# Substitutions in a minibinder against a Brix domain protein

The target was the probable Brix domain-containing ribosomal biogenesis protein from Archaeoglobaceae.

Target sequence: MILTTSRDPSRRTRRFAKVLARFMNWRYVQRGKMSLEDLFSNLTENLVMITEIKANPAFLKVYDRSGKELLSLRINVGEIKKVKMNDDFVVFVGDPPFDPLLLGAMPKGKAAEKFVRKVETKKIVKVHDNVLDFLYDGKPVLRIKVLGVRYGGEANGGRRRS

Starting binder sequence: MTPEEIFEDIKNQFYAIYAELWVYKFFKEPVSEKDAKRLLKDFEKTKKEFAEAEHLFTKKQRKELRALESIVEELMFKLIGV

Co-folded model of the target and the binder:
């Protein structure tokens, strides 16, 4: 997955986007002056976009390669810590208010059982009360509160999921 | 089956296909021609079942299943190239 931001992001939004991309094993691409049309015309994979309200990261949106919105999360971003991280797969622990497969996380349940060797990861997202605590090797990296979840590009009546 | 049970069944079918593909991605192993053909067949079957049952679902449920379908398709394209 590729991660970018809205145009002219705040310093806080850029920091959040870079740290999130590193944790999720996504490729960060600086937005610059690119239009949405220019972004989507050359995609070879799905796009994650961070958009702002009043210079704060406020939405995390997932688009397919054609520009169709798959998921929109209304978010509040708390702690952001720069931690040196190696590539590792991401495991969600708890009950997230959205399907973590849409972010490229490890599948749960029967699919995880094929991991018979119990492969461990340093990248754990602990979920409680719609709060996502991103931990690398047990150290806090990010905190995100999910205030709402929407599947697809519904412009009207977006609803919180809690 | 109720509409909700059909919805969960189709969701779980997409989830199972994704999970198998994800294992290949994680271990960086090539997908055999035999497994690729089976995975494509399973994906086409699940898409057909979704299309046949789509009228039973809410707008929110349809959008959720379309999002899962798109994620499976992306990973399948990346690993199998179709």
């Amino acid at each position: 997955m590729i991660l970018t931001t809205s145009r002219d992001p705040s310093r806080r939004t850029r920091r959040f986007a870079k740290v999130l991309a590193r944790f999720m094993n996504w490729r960060y691409v600086q937005r610059g002056k690119m239009s949405l049309e220019d972004l989507f015309s050359n995609l070879t994979e799905n796009l994650v976009m961070i958009t702002e309200i009043k210079a704060n990261p406020a939405f995390l949106k997932v688009y397919d390669r054609s520009g169709k919105e798959l998921l929109s999360l209304r978010i509040n971003v708390g702690e952001i810590k720069k931690v040196k991280m190696n590539d590792d797969f991401v495991v969600f622990v708890g009950d997230p208010p959205f399907d973590p497969l849409l972010l490229g996380a490890m599948p749960k349940g029967k699919a995880a059982e094929k991991f018979v060797r119990k492969v461990e990861t340093k990248k754990i997202v602990k979920v409680h009360d719609n709060v996502l605590d991103f931990l690398y090797d047990g150290k806090p990296v990010l905190r995100i509160k999910v205030l709402g979840v929407r599947y697809g590009g519904e412009a009207n009546g977006g609803r919180r999921r809690s | 089956m109720t509409p909700e049970e059909i919805f969960e069944d189709i969701k779980n079918q997409f989830y199972a296909i994704y999970a198998e593909l994800w294992v290949y991605k994680f271990f960086k192993e090539p997908v055999s021609e035999k497994d690729a053909k089976r995975l494509l067949k399973d994906f086409e079957k699940t898409k057909k079942e979704f299309a046949e049952a789509e009228h039973l679902f809410t707008k929110k449920q349809r959008k959720e299943l379309r999002a899962l379908e798109s994620i499976v398709e992306e990973l399948m394209f990346k690993l199998i190239g179709v």

Nothing was measured in the laboratory: every structure and outcome was a computed prediction.

## K63Y

According to the model, K63Y likely enhanced binding greatly. In the binder's helix 3, lysine and tyrosine both lay against target Y151 and G152, so the local contacts did not explain the gain. Farther away, binder W22 and V23 picked up target V116 and F115, respectively. This variant became the working design.

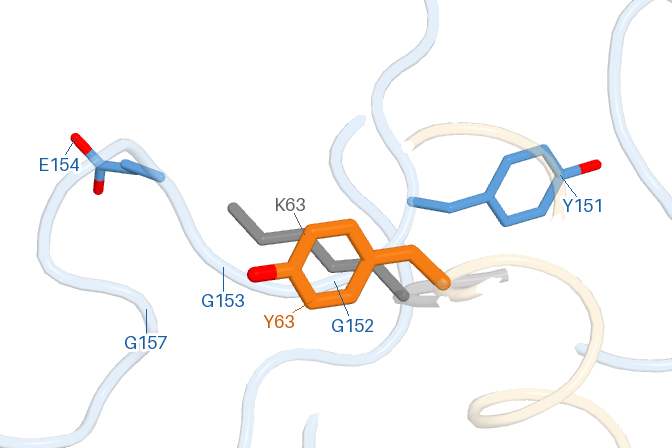
K63Y beside target Y151 and G152, with the old side chain gray, the new one orange and target residues blue. In every panel, a dashed line is a polar contact in that particular model; some don't hold up in repeat predictions, and the text doesn't count them.

## K59R and L68Y

Introduced into the working design, K59R and L68Y were predicted to impair binding severely. R59 made no lasting target contact. L68 had only grazed target D99, L101 and L102, whereas tyrosine pressed against the first two and hydrogen-bonded to D99. The ring may have been too bulky, but neither substitution was tested alone. Both were dropped.

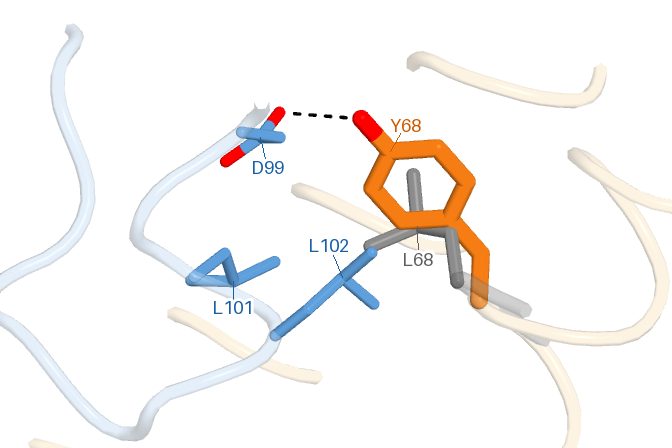
L68Y beside target D99, L101 and L102.

## Y15N

The Y15N variant and the working design were expected to bind about equally. In helix 1, asparagine preserved the tyrosine's hydrogen bond to target D99 and its contact with L101, and added a bond to the backbone of target K108. The aromatic ring thus seemed dispensable, but the substitution was not adopted.

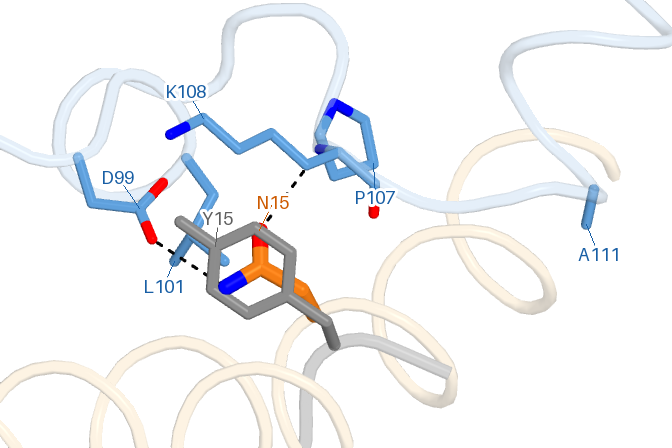
Y15N with target D99, L101 and K108.

## I71M

For I71M, computed affinity was similar to that of the working design. Both side chains rested on target L101 and L102, suggesting that flexible methionine covered these leucines about as well as branched isoleucine. I71 stayed.

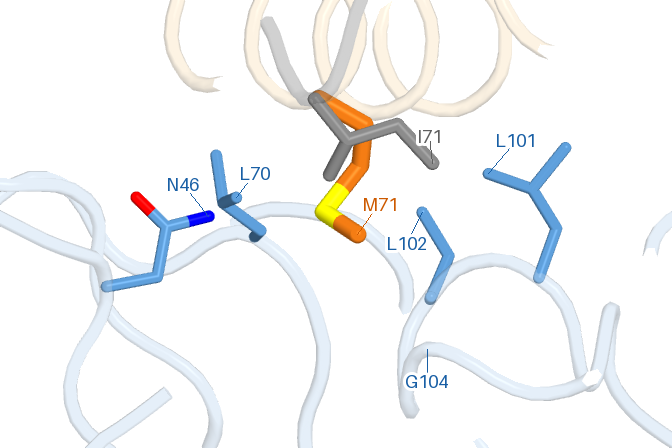
I71M near target L70, L101 and L102.

## A67V

The model indicated that A67V likely diminished binding sharply. Alanine had sat against target L70 and L102, but valine kept only L102. Binder E64 also lost target Y151, and binder S70 lost its hydrogen bond to target D64. Two extra methyl groups may have disturbed the seating of helix 3. Alanine was retained.

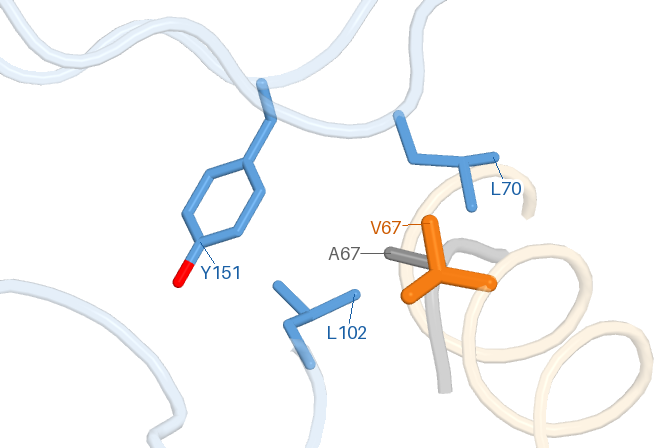
A67V among target L70, L102 and Y151.

## K60M

Placed in the working design, K60M was predicted to weaken binding. Lysine had brushed target Y151, while methionine found no consistent partner. Removing the positive charge may have mattered, but such sparse contacts offered no clear explanation. K60 was kept.

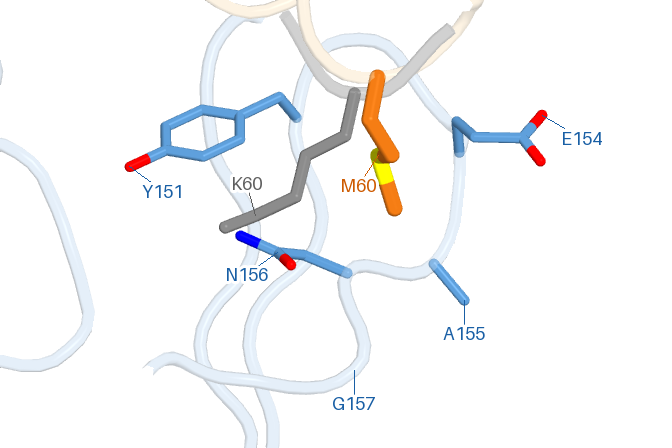
K60M near target Y151 and E154.

## W22F and L68I

The variant carrying W22F and L68I was expected to bind more tightly than the working design. Phenylalanine kept the tryptophan's contacts with target F89 and M106 but gave up P107 and V116. Isoleucine settled against target D99 and L101, which leucine had only skimmed. Either substitution could have improved the fit, and both were carried forward.

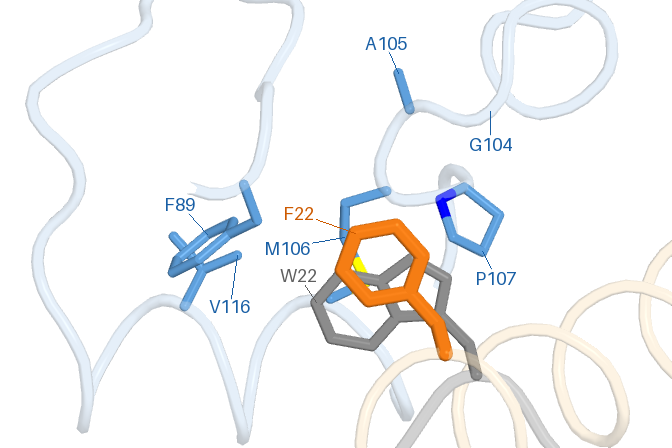
W22F with target F89, M106, P107 and V116.

## A19F

With A19F, modelled affinity was higher than that of the working design. Alanine had reached only target A112, whereas phenylalanine spanned M106, A111, A112 and F115. The ring probably helped by shielding more of this nonpolar patch from water. F19 joined the working design.

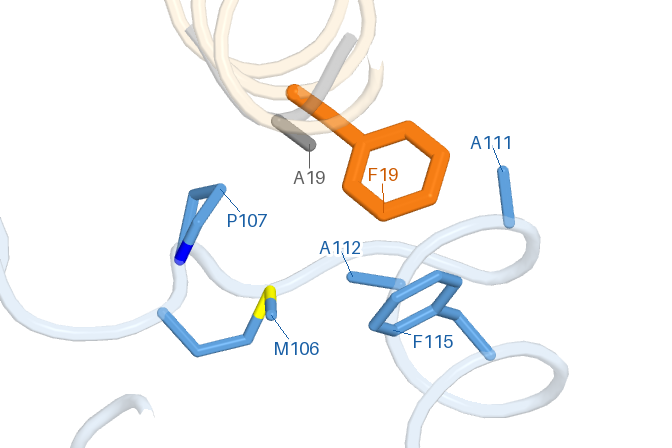
A19F with target M106, A111, A112 and F115.

## R66E

By the model's account, R66E likely had little effect on binding. Arginine had made only glancing contact with target K68, and glutamate formed a salt bridge with it. The cost of stripping water from the charges may have offset their attraction. R66 remained.

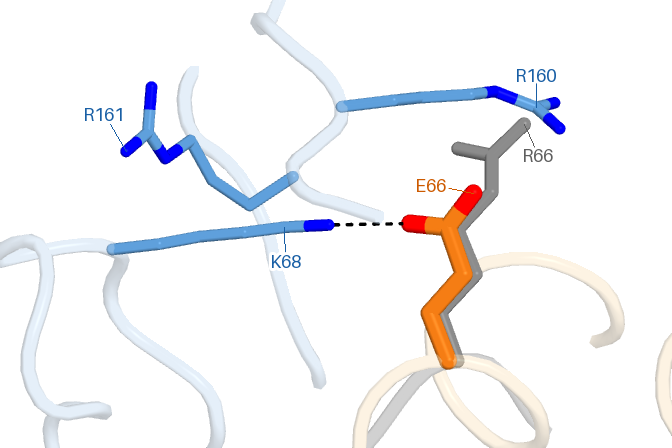
R66E near target K68, R160 and R161.

## I71Q and E74T

Swapped into the working design, I71Q and E74T left predicted binding about the same. Glutamine preserved the contacts with target L101 and L102, adding hydrogen bonds to target N46 and the L101 backbone. Threonine, like glutamate, touched target E45 and hydrogen-bonded to N46, but no longer placed a negative charge beside E45. These apparent advantages brought no net gain, and neither substitution was kept.

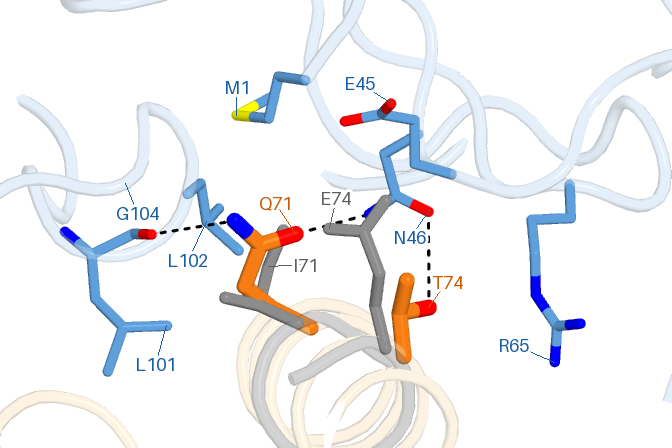
I71Q and E74T with target E45, N46, L101 and L102.

## Y18L and R66D

Compared with the working design, the variant with Y18L and R66D was expected to bind far more weakly. Leucine still touched target L101 and P107, as tyrosine had, and aspartate formed a salt bridge with target K68. Because glutamate had been tolerated at binder position 66, loss of the Y18 ring was the likelier cause, although the shorter aspartate could not be excluded. Both substitutions were discarded.

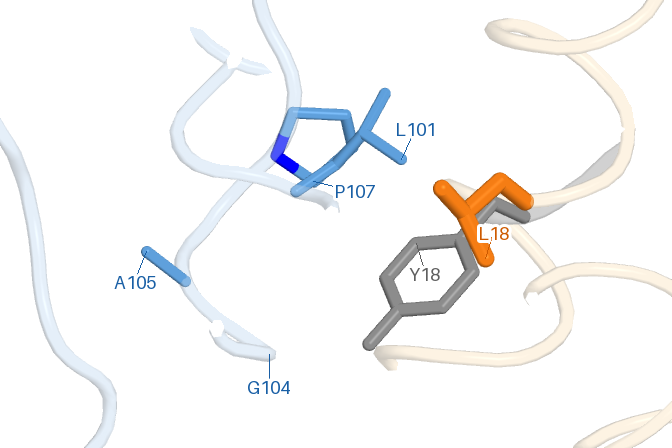
Y18L beside target L101 and P107.

## Y63K

For the reversion Y63K, predicted affinity was similar to that of the working design. Either residue lay against target Y151. Tyrosine's large earlier advantage therefore seemed to depend on the surrounding sequence, which had since acquired F19, F22 and I68. Y63 stayed in place.

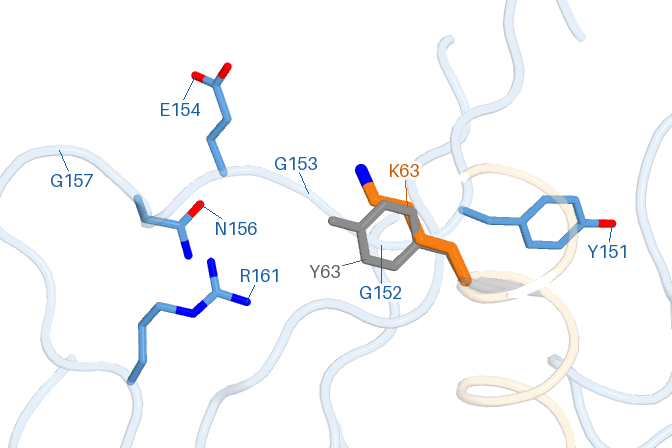
Y63K beside target Y151 and G152.

## Y15S

The model suggested that Y15S likely enhanced binding. Tyrosine had hydrogen-bonded to target D99 and leaned on D99, L101, P107 and K108, all of which serine scarcely reached. Meanwhile, binder F19, F22 and I68 gained target P107, A105 and L101, respectively, although other contacts were lost. A very small side chain may have let its neighbours settle differently. S15 entered the working design.

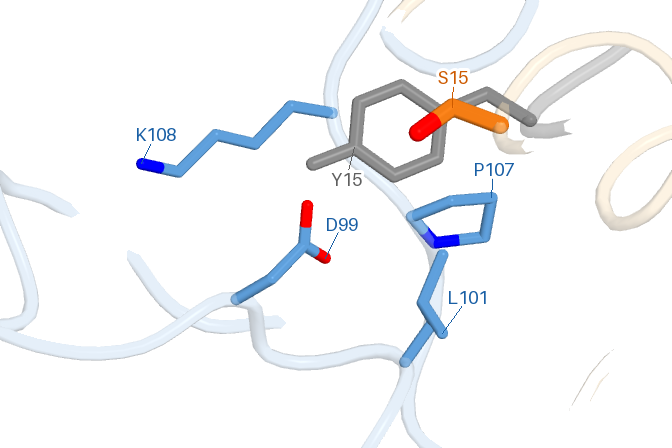
Y15S with target D99, L101, P107 and K108.

## F19E

Introduced into the working design, F19E was predicted to impair binding greatly. Glutamate kept contact with target P107, A111 and A112 and hydrogen-bonded to the A112 backbone, but lost M106 and F115. That bond probably could not repay the cost of putting a charge on a nonpolar patch in place of a ring. F19 was retained.

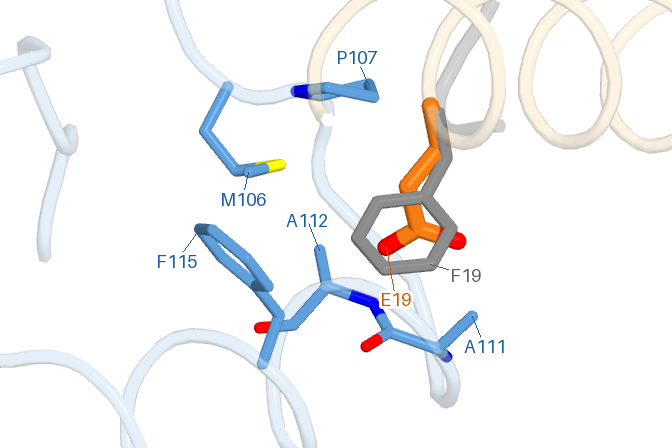
F19E with target M106, P107, A112 and F115.

## I68A

The I68A variant was expected to bind more weakly than the working design. Isoleucine had nestled against target L101 and L102, while alanine hardly reached them, suggesting that useful hydrophobic packing had been lost. I68 was kept.

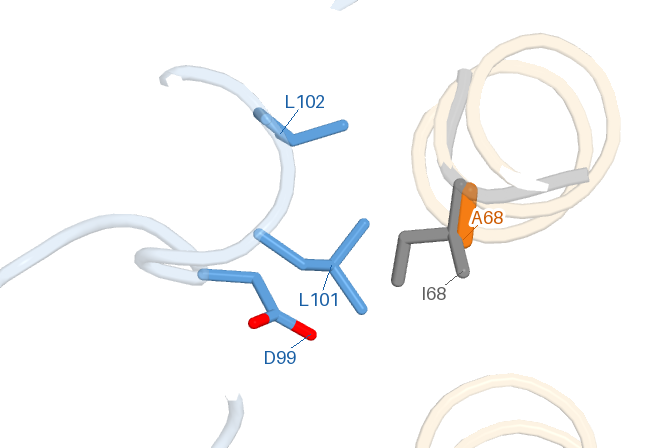
I68A beside target D99, L101 and L102.

## F26Y and E74Q

With F26Y and E74Q together, computed affinity was close to that of the working design. Tyrosine took over the phenylalanine's contact with target F89. Glutamine stayed against target E45 and N46 but lacked the glutamate's hydrogen bonds to N46. Those bonds may have contributed little, or opposing effects may have cancelled. Neither substitution was adopted.

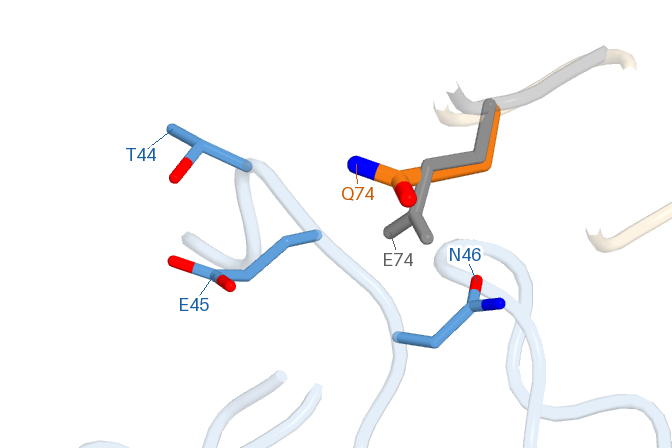
E74Q near target T44, E45 and N46.

## Y15S, A19F, W22F, K63Y and L68I combined

The best design in the series carried these five substitutions. It was predicted to bind far better than the starting binder, and its interface was modelled with confidence.

Final binder sequence: MTPEEIFEDIKNQFSAIYFELFVYKFFKEPVSEKDAKRLLKDFEKTKKEFAEAEHLFTKKQRYELRAIESIVEELMFKLIGV

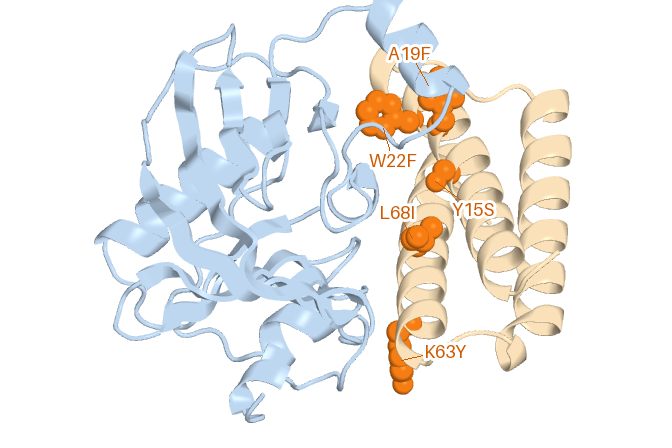
The whole final complex, with the target pale blue, the binder pale orange and the side chains that differ from the start as orange spheres.

On binder helix 1, the predictions favored aromatic side chains over the target's nonpolar surface. The clearest case was F19, which covered target M106, P107, A111, A112 and F115 and outperformed both alanine and glutamate. Binder Y18 lay on target L101 and P107, and binder F22 and F26 on target F89, although these positions were varied only in paired substitutions. At binder position 15, small serine was preferred to tyrosine.

On helix 3, the predictions favored nonpolar side chains of closely matched size: alanine at position 67 against target L70, and isoleucine at position 68 against target L101 and L102. Binder Y63, beside target Y151, helped greatly in one background but was dispensable in another. Binder position 71 accepted methionine, and polar replacements at 71 and 74 were tolerated in paired variants.

The predictions argued against enlarging binder A67 to valine, making position 19 acidic, trimming I68 to alanine or replacing K60 with methionine. Y18L and L68Y also warranted caution, since each belonged to a strongly disfavored pair. Overall, the predictions favored well-fitted hydrophobic contact with this target over additional hydrogen bonds or salt bridges.